Nanobody Variants Against a DUF2237 Domain-Containing Protein

A histidine in a loop of the target, a DUF2237 domain-containing protein, takes hydrogen bonds from the backbone of this nanobody's third binding loop, CDR3. The rest of the site includes hydrophobic side chains and helices bearing several glutamates. Every structure and outcome here comes from a predictive model, and none comes from an experiment.

Target sequence: MSDDHDDRNVRGEPLSPCCSEPPTGYLRDGCCRHVEEDLGRHEVCAVVTQEFLEYSREQGNDLVTPRPELEFPGLHPGDRWCLCIGRWLEAKEEGVAPPVDLSATNEAVLETVEMETLEAYAAED

Starting nanobody: QVQLQESGGGLVQPGGSLRLSCAASGFTSSYWLMNWVRQAPEKGLEWVSAINWKNGNTYYKDSVKGRFTVSRDNAKNTLYLQMNSLKPEDAAQYYCAKIEPLIFGYTVYRGQGTQVTVSS

Predicted complex (target, then binder):
Amino acid sequence: MSDDHDDRNVRGEPLSPCCSEPPTGYLRDGCCRHVEEDLGRHEVCAVVTQEFLEYSREQGNDLVTPRPELEFPGLHPGDRWCLCIGRWLEAKEEGVAPPVDLSATNEAVLETVEMETLEAYAAED
Amino acid sequence: QVQLQESGGGLVQPGGSLRLSCAASGFTSSYWLMNWVRQAPEKGLEWVSAINWKNGNTYYKDSVKGRFTVSRDNAKNTLYLQMNSLKPEDAAQYYCAKIEPLIFGYTVYRGQGTQVTVSS
């Protein structure tokens, strides 16, 4: 959290954790960090929904099936997960984008998605 | 499976322009982003821009906004990257790419690339 984490969220505040159990993120540390090597850009903290999970599986991004070799138990509606920006955008265009936890979504996403768009999908408190 | 072939690279002076092309085949999805990524010597891949195949929405890394324009010709199944006001920092091997996210990583499907050199 404190010492080796200096990413900021889309509000310019210190980046909050997205999900620690199981640990999400490219680095598997629970945070949607911007990592130069991560071309997938796992930077959007989404609160996944049933509709999104079904759609995403159909598009080849199966987040429901457990993957024990990755220590990934599968997600259920309501879980938070660091999604790749591209997967979130694909879902948005189909009207099934999940809500976004802005406090846990990396400011680097603003390079690609306007703040007003993210605010329209902000998850409830 | 998508097959990708980049072309149009070359040598230009700073401030010059180039138009890169990417011929795609095996393309079946109407709902996915296609990307331009680049790699300078001894550096990793860097994302540059993307276009949504279905609605044509475009996305750019901040350092290229206003200089680069990504576009698609649906009839030819071809992506383009118009690069204007080129800087030495833009010199790299350029690839068009489909980036398939994995749960914790990603897979990059790309062609052989095309070299862009910017020198005075």
């Amino acid at each position: 959290m404190s010492d080796d984490h200096d990413d900021r969220n889309v509000r310019g505040e210190p980046l909050s954790p997205c999900c620690s159990e199981p640990p999400t993120g490219y680095l598997r540390d629970g945070c949607c960090r911007h990592v130069e090597e991560d071309l997938g850009r796992h930077e959007v903290c989404a609160v996944v929904t049933q509709e999104f999970l079904e759609y995403s599986r159909e598009q080849g991004n199966d987040l429901v099936t457990p993957r024990p070799e990755l220590e990934f138990p599968g997600l259920h509606p309501g879980d938070r997960w660091c999604l790749c920006i591209g997967r979130w955008l694909e879902a948005k265009e189909e009207g099934v984008a999940p809500p976004v936890d802005l406090s846990a979504t990396n400011e680097a996403v603003l390079e690609t998605v306007e703040m007003e768009t993210l605010e329209a999908y902000a998850a409830e408190d | 499976q998508v097959q990708l072939q980049e072309s149009g690279g070359g040598l230009v002076q700073p401030g010059g322009s180039l138009r890169l092309s990417c011929a795609a085949s095996g393309f079946t999805s109407s709902y996915w982003l296609m990307n331009w990524v680049r790699q300078a010597p001894e550096k990793g891949l860097e994302w540059v821009s993307a276009i949504n195949w279905k609605n044509g929405n475009t996305y750019y890394k901040d350092s290229v906004k206003g200089r680069f324009t990504v576009s698609r010709d649906n009839a030819k199944n071809t992506l383009y990257l118009q690069m204007n006001s080129l800087k030495p920092e833009d010199a790299a091997q350029y690839y068009c790419a489909k980036i398939e996210p994995l749960i914790f990583g990603y897979t990059v499907y790309r062609g052989q690339g095309t070299q862009v050199t910017v020198s005075s």

Residues are numbered sequentially along each chain, without an antibody numbering scheme. Each variant is made from, and compared with, the reference, meaning the best design so far. All substitutions are in the binder.

1. What happens with Tyr106 to His? This CDR3 tyrosine lies against target Tyr26 and the loop from Glu37 to Gly40, hydrogen bonding to the Glu37 backbone. Prediction: The modelled interface is about as good as before, and the reference stays. Histidine keeps only the contacts with target Asp38 and Leu39, which suggests that the hydrogen bond adds little.

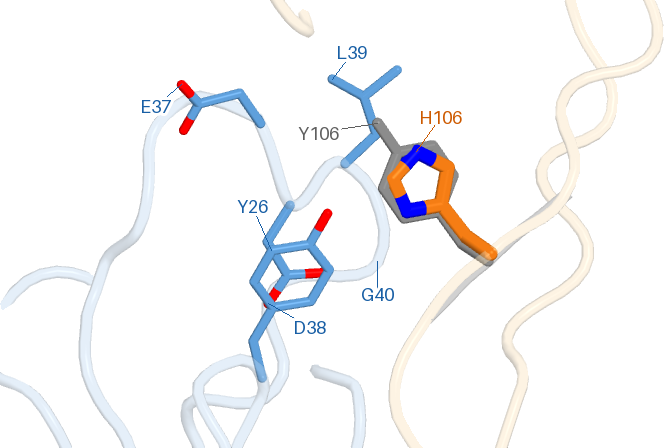
Tyr106 to His beside target Tyr26 and Glu37 to Gly40, with the old side chain gray, the new one orange and target residues blue. These views use one predicted model apiece and draw its polar contacts as dashes; the discussion ignores those that don't recur across predictions.

2. What about Tyr59 to Val together with Phe104 to Asp? In CDR2, Tyr59 rests on target Leu89 and Thr112, while Phe104 in CDR3 meets target Arg28, Phe72 and Trp81. Prediction: The variant is far less likely to bind, by the model, which cannot place it reliably. Putting a carboxylate among aromatic rings is probably costly, though the lost tyrosine may also matter.

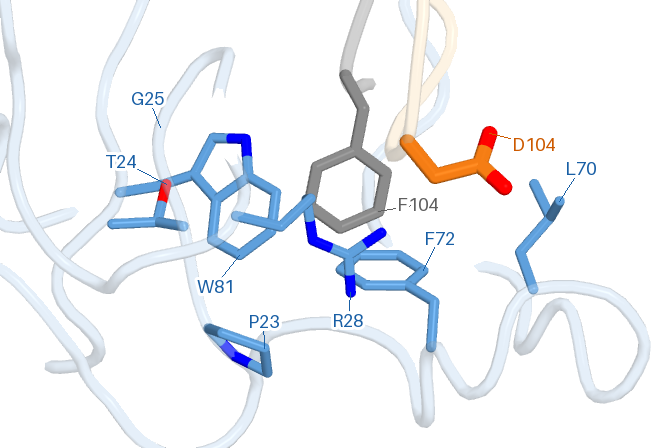
Phe104 to Asp, with target Arg28, Leu70, Phe72 and Trp81.

3. How does Trp32 to Gln fare, given that this CDR1 tryptophan only grazes target Glu90? Prediction: Binding is about as likely as before, by the model, so the reference is kept. Glutamine grazes the same residue, and binder Lys65 loses its hydrogen bond to the target Glu111 backbone. The large ring seems to contribute little in this setting.

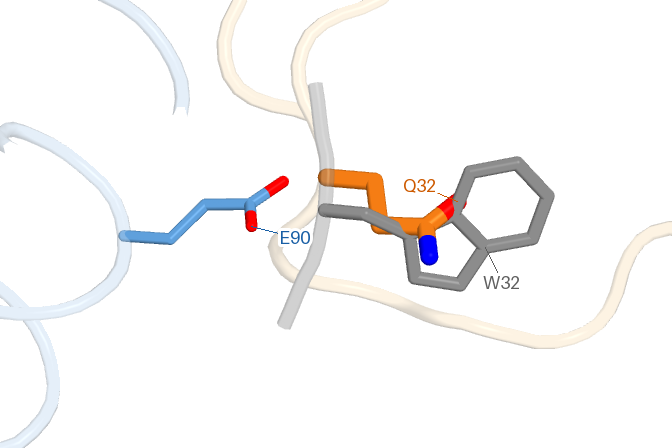
Trp32 to Gln, beside target Glu90.

4. What does Phe104 to Val do on its own, replacing the ring against target Arg28, Phe72 and Trp81 with a small hydrophobic group? Prediction: The modelled interface deteriorates, and no dependable pose emerges. Hydrophobic character alone appears insufficient, perhaps because valine lacks the ring's reach and flat face.

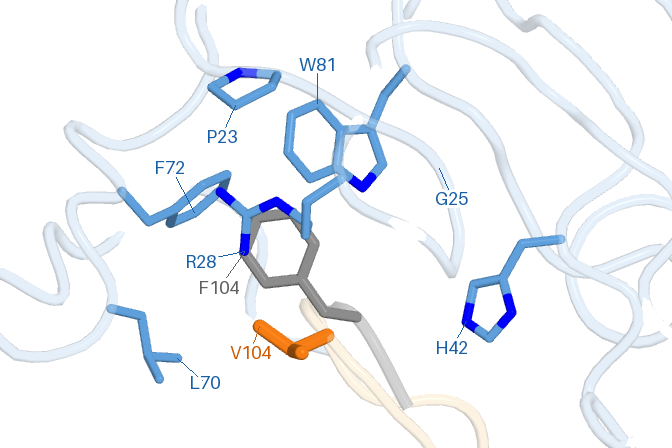
Phe104 to Val, with target Arg28, His42, Phe72 and Trp81.

5. What follows from Lys54 to Asp plus Glu100 to Asp? Both original residues form salt bridges, Lys54 in CDR2 with target Glu94, and Glu100 in CDR3 with target Arg87. Prediction: By the model, this variant is less likely to bind, and its placement is uncertain. Asp54 may repel the glutamate and the shorter Asp100 may miss the arginine, but the effects cannot be separated.

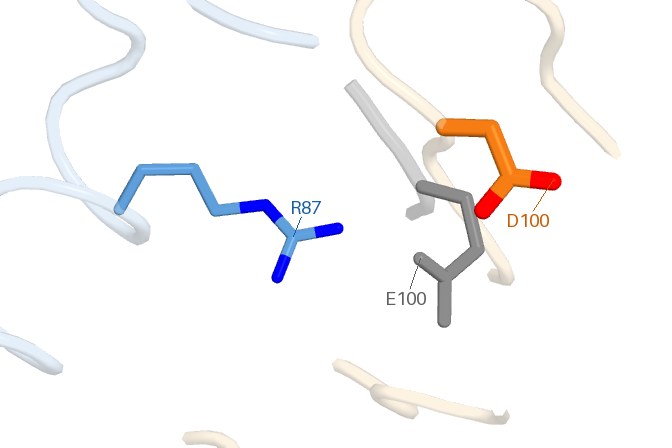
Glu100 to Asp, with target Arg87.

6. What comes of Ile99 to Val, which trims one carbon from a CDR3 side chain touching target Leu39? Prediction: The modelled interface deteriorates sharply. There is no trustworthy pose to inspect, so looser packing against that leucine is only a possible explanation.

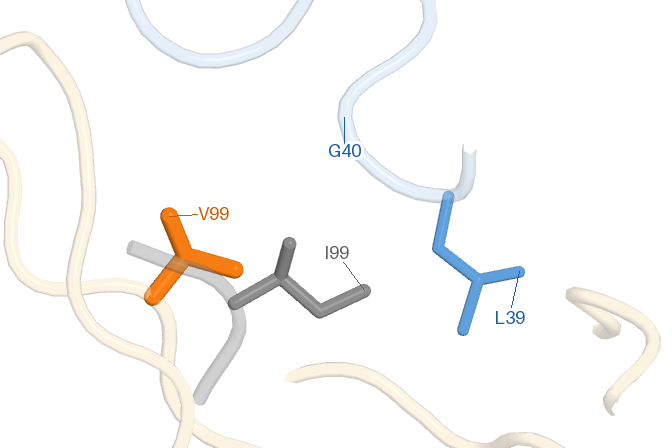
Ile99 to Val, laid onto the reference pose, near target Leu39 and Gly40.

7. How do Leu33 to Phe and Leu102 to Gly play out? In CDR1, Leu33 sits on target Gly86, and in CDR3 the Leu102 backbone hydrogen bonds to target His42. Prediction: The modelled interface improves greatly, and this variant becomes the reference. Phe33 covers target Gly86 and Glu90, while Gly102 keeps the backbone bond. Binder Tyr31 now meets target Gly86, binder Trp32 settles on target Glu90, and the binder's Phe104 backbone also bonds to His42. The ring plausibly fills space over the helix glycine while Gly102 lets CDR3 adjust, but neither substitution can be credited alone.

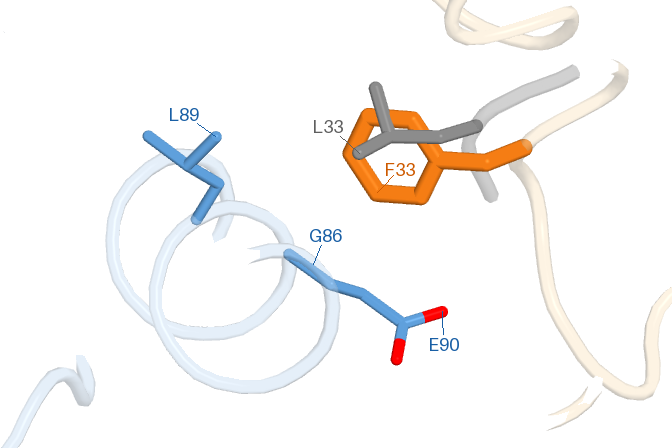
Leu33 to Phe, with target Gly86, Leu89 and Glu90.

8. What about Val108 to Ile, at a CDR3 position that just brushes target Leu39? Prediction: The variant is more likely to bind, by the model, and is carried forward as the reference. Isoleucine still only brushes the leucine. Binder Phe33 shifts from target Glu90 to Leu89, and binder Glu46 approaches the like-charged target Glu36. These contacts do not clearly explain the gain.

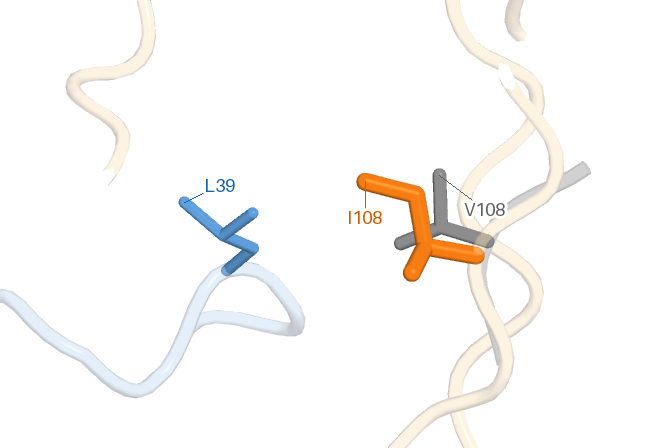
Val108 to Ile, near target Leu39.

9. What does Phe33 to Thr do where the ring lies over target Gly86 and Leu89? Prediction: Binding becomes much less likely, by the model. Threonine makes no lasting target contact, and binder Phe104 loses touch with target Leu70. A short polar side chain probably cannot reach and cover this face of the helix.

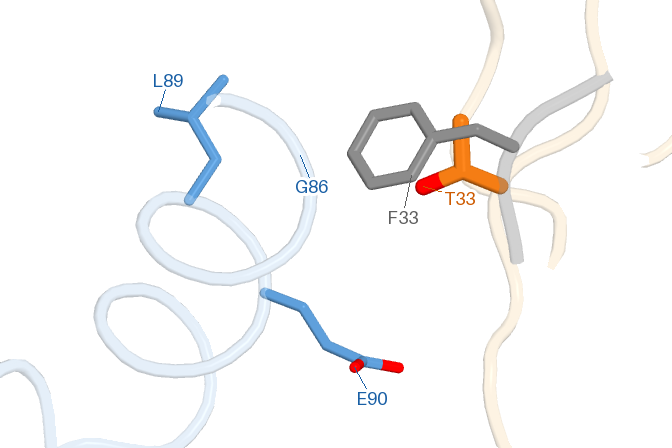
Phe33 to Thr, with target Gly86, Leu89 and Glu90.

10. How does Trp32 to Gln fare alongside Ile108 to Val? The tryptophan now rests against target Glu90, and the isoleucine skims target Leu39. Prediction: The modelled interface deteriorates. Gln32 makes only glancing contact with target Tyr55, Glu90 and Glu94, and Val108 still skims the leucine. Undoing the favorable substitution at 108 could account for the loss, so glutamine's share is unknown.

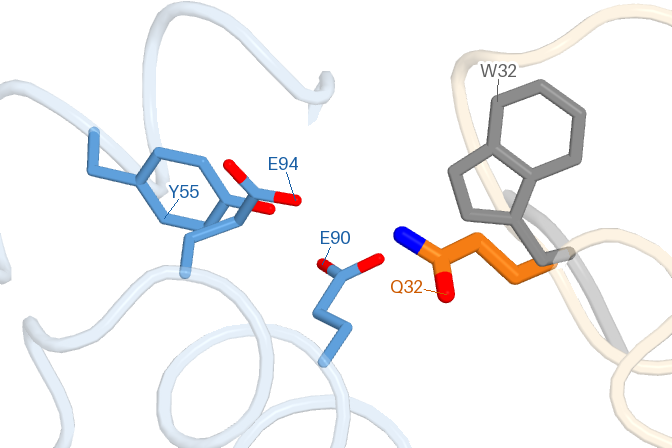
Trp32 to Gln, with target Tyr55, Glu90 and Glu94.

11. What happens with Ser30 to Met and Ile99 to Ala? The CDR1 serine hydrogen bonds to target Gln59, and the isoleucine leans on target Leu39. Prediction: The model finds this variant far less likely to bind and settles on no clear pose. Methionine lacks the hydroxyl and alanine offers little packing surface, so either may contribute. The result is consistent with shortening Ile99 in variant 6.

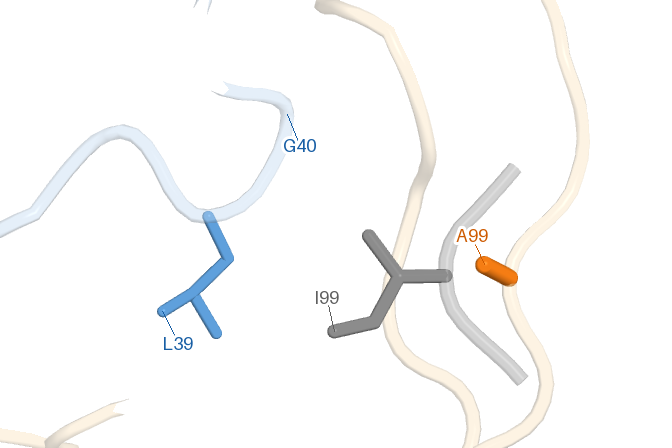
Ile99 to Ala, laid onto the reference pose, near target Leu39 and Gly40.

12. What follows from Lys54 to Phe with Gly105 to Ala? The lysine pairs with target Glu94, and the CDR3 glycine bonds through its backbone to target His42. Prediction: The modelled interface deteriorates markedly. Phe54 finds no stable partner, while Ala105 keeps the backbone bond. A new salt bridge from binder Lys61 to target Glu111 does not compensate. Losing the charge pair at 54 is a plausible cause, though alanine might also strain the loop.

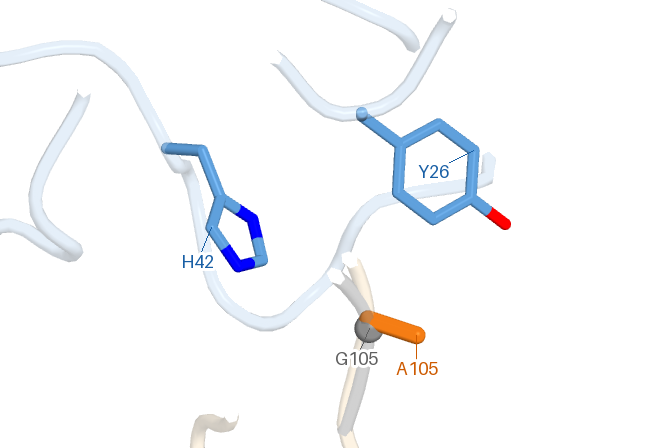
Gly105 to Ala, with target Tyr26 and His42.

13. What does Ile103 to Ser do? This CDR3 isoleucine nestles against target Phe72 and Trp81, and its backbone hydrogen bonds to the latter. Prediction: The variant is much less likely to bind, by the model. Serine retains the backbone bond and the Phe72 contact but no longer packs against Trp81, which suggests that nonpolar bulk beside the tryptophan matters.

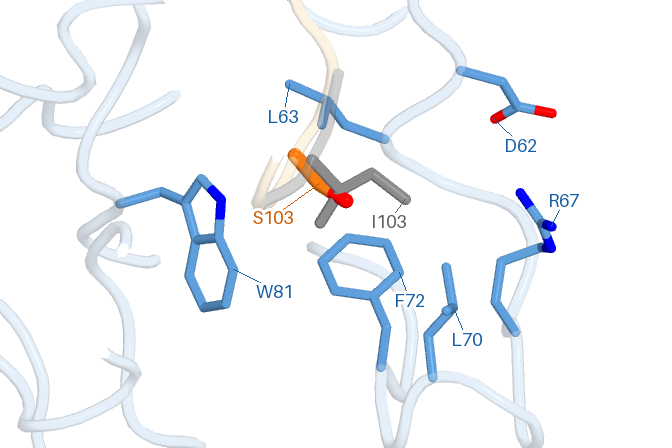
Ile103 to Ser, with target Leu63, Leu70, Phe72 and Trp81.

14. How about Trp53 to Ile with Tyr106 to His? The CDR2 tryptophan has no consistent target contact, while the tyrosine lies along target Asp38 to Gly40 and bonds to the Glu37 backbone. Prediction: The modelled interface holds roughly level, and the reference is unchanged. Ile53 likewise has no regular partner, and His106 keeps target Asp38 and Leu39. As in variant 1, the tyrosine's hydrogen bond looks dispensable.

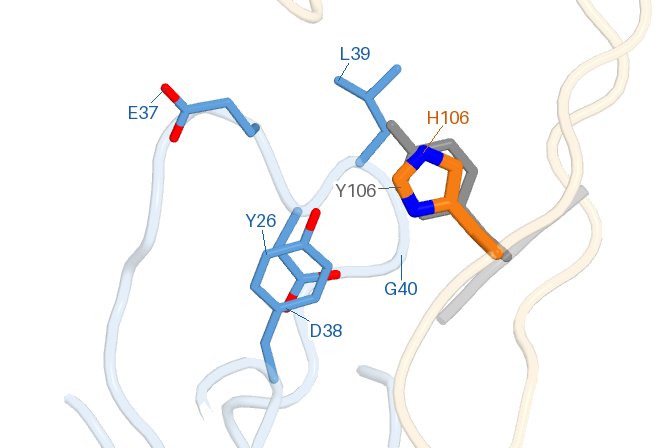
Tyr106 to His, with target Tyr26 and Glu37 to Gly40.

15. What comes of Ile99 to Val with Phe104 to Gln? The isoleucine touches target Leu39, and the ring sits among target Arg28, Leu70, Phe72 and Trp81. Prediction: Binding is far less likely, by the model. Val99 still reaches the leucine, while Gln104 leaves the hydrophobic cluster and hydrogen bonds to target Arg28 and the Tyr26 backbone. Those bonds may be a poor exchange for ring packing, but Ile99 to Val is costly by itself in variant 6, so the blame cannot be assigned.

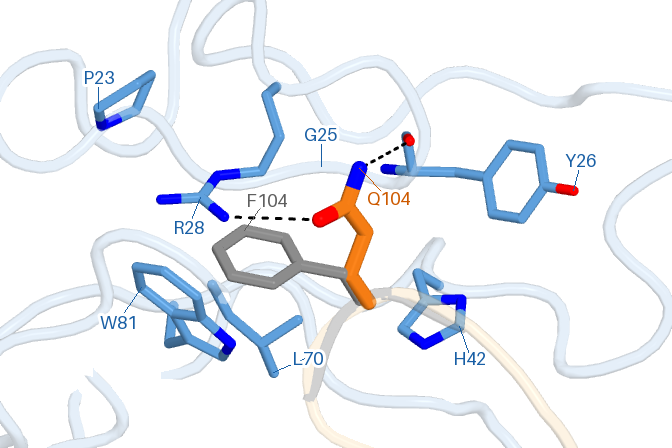
Phe104 to Gln, with target Tyr26, Arg28, Leu70 and Trp81.

The best design overall is variant 8, which carries Leu33 to Phe, Leu102 to Gly and Val108 to Ile. By the model, it is far more likely to bind than the starting nanobody, and its interface is confidently predicted.

Final sequence: QVQLQESGGGLVQPGGSLRLSCAASGFTSSYWFMNWVRQAPEKGLEWVSAINWKNGNTYYKDSVKGRFTVSRDNAKNTLYLQMNSLKPEDAAQYYCAKIEPGIFGYTIYRGQGTQVTVSS

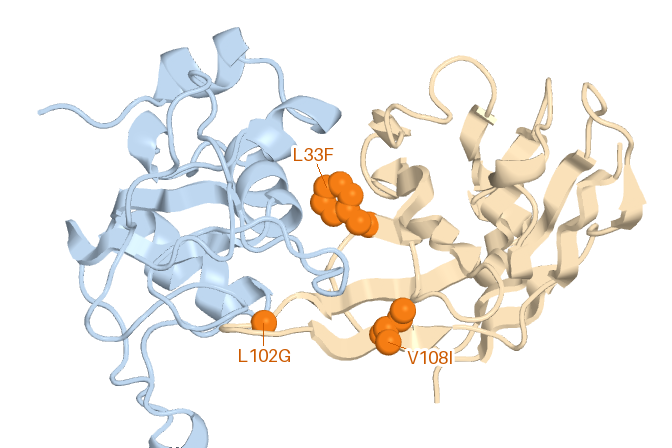
The final complex, with the target pale blue, the binder pale orange and side chains that differ from the start as orange spheres.

What, then, does this target want from a binder? The predictions favor a CDR3 whose backbone bonds to target His42, with Ile103 and an aromatic Phe104 against target Phe72 and Trp81, and Ile99 against target Leu39. They favor binder Phe33 over target Gly86 and Leu89, in combination with Gly102, and prefer isoleucine to valine at 108 for unclear reasons. A positive binder residue at 54, opposite target Glu94, seems worth keeping, although it is only tested in paired substitutions. Binder positions 53 and 106 tolerate the replacements tried. The predictions disfavor shortening position 99 and placing small or polar side chains at 33, 103 or 104.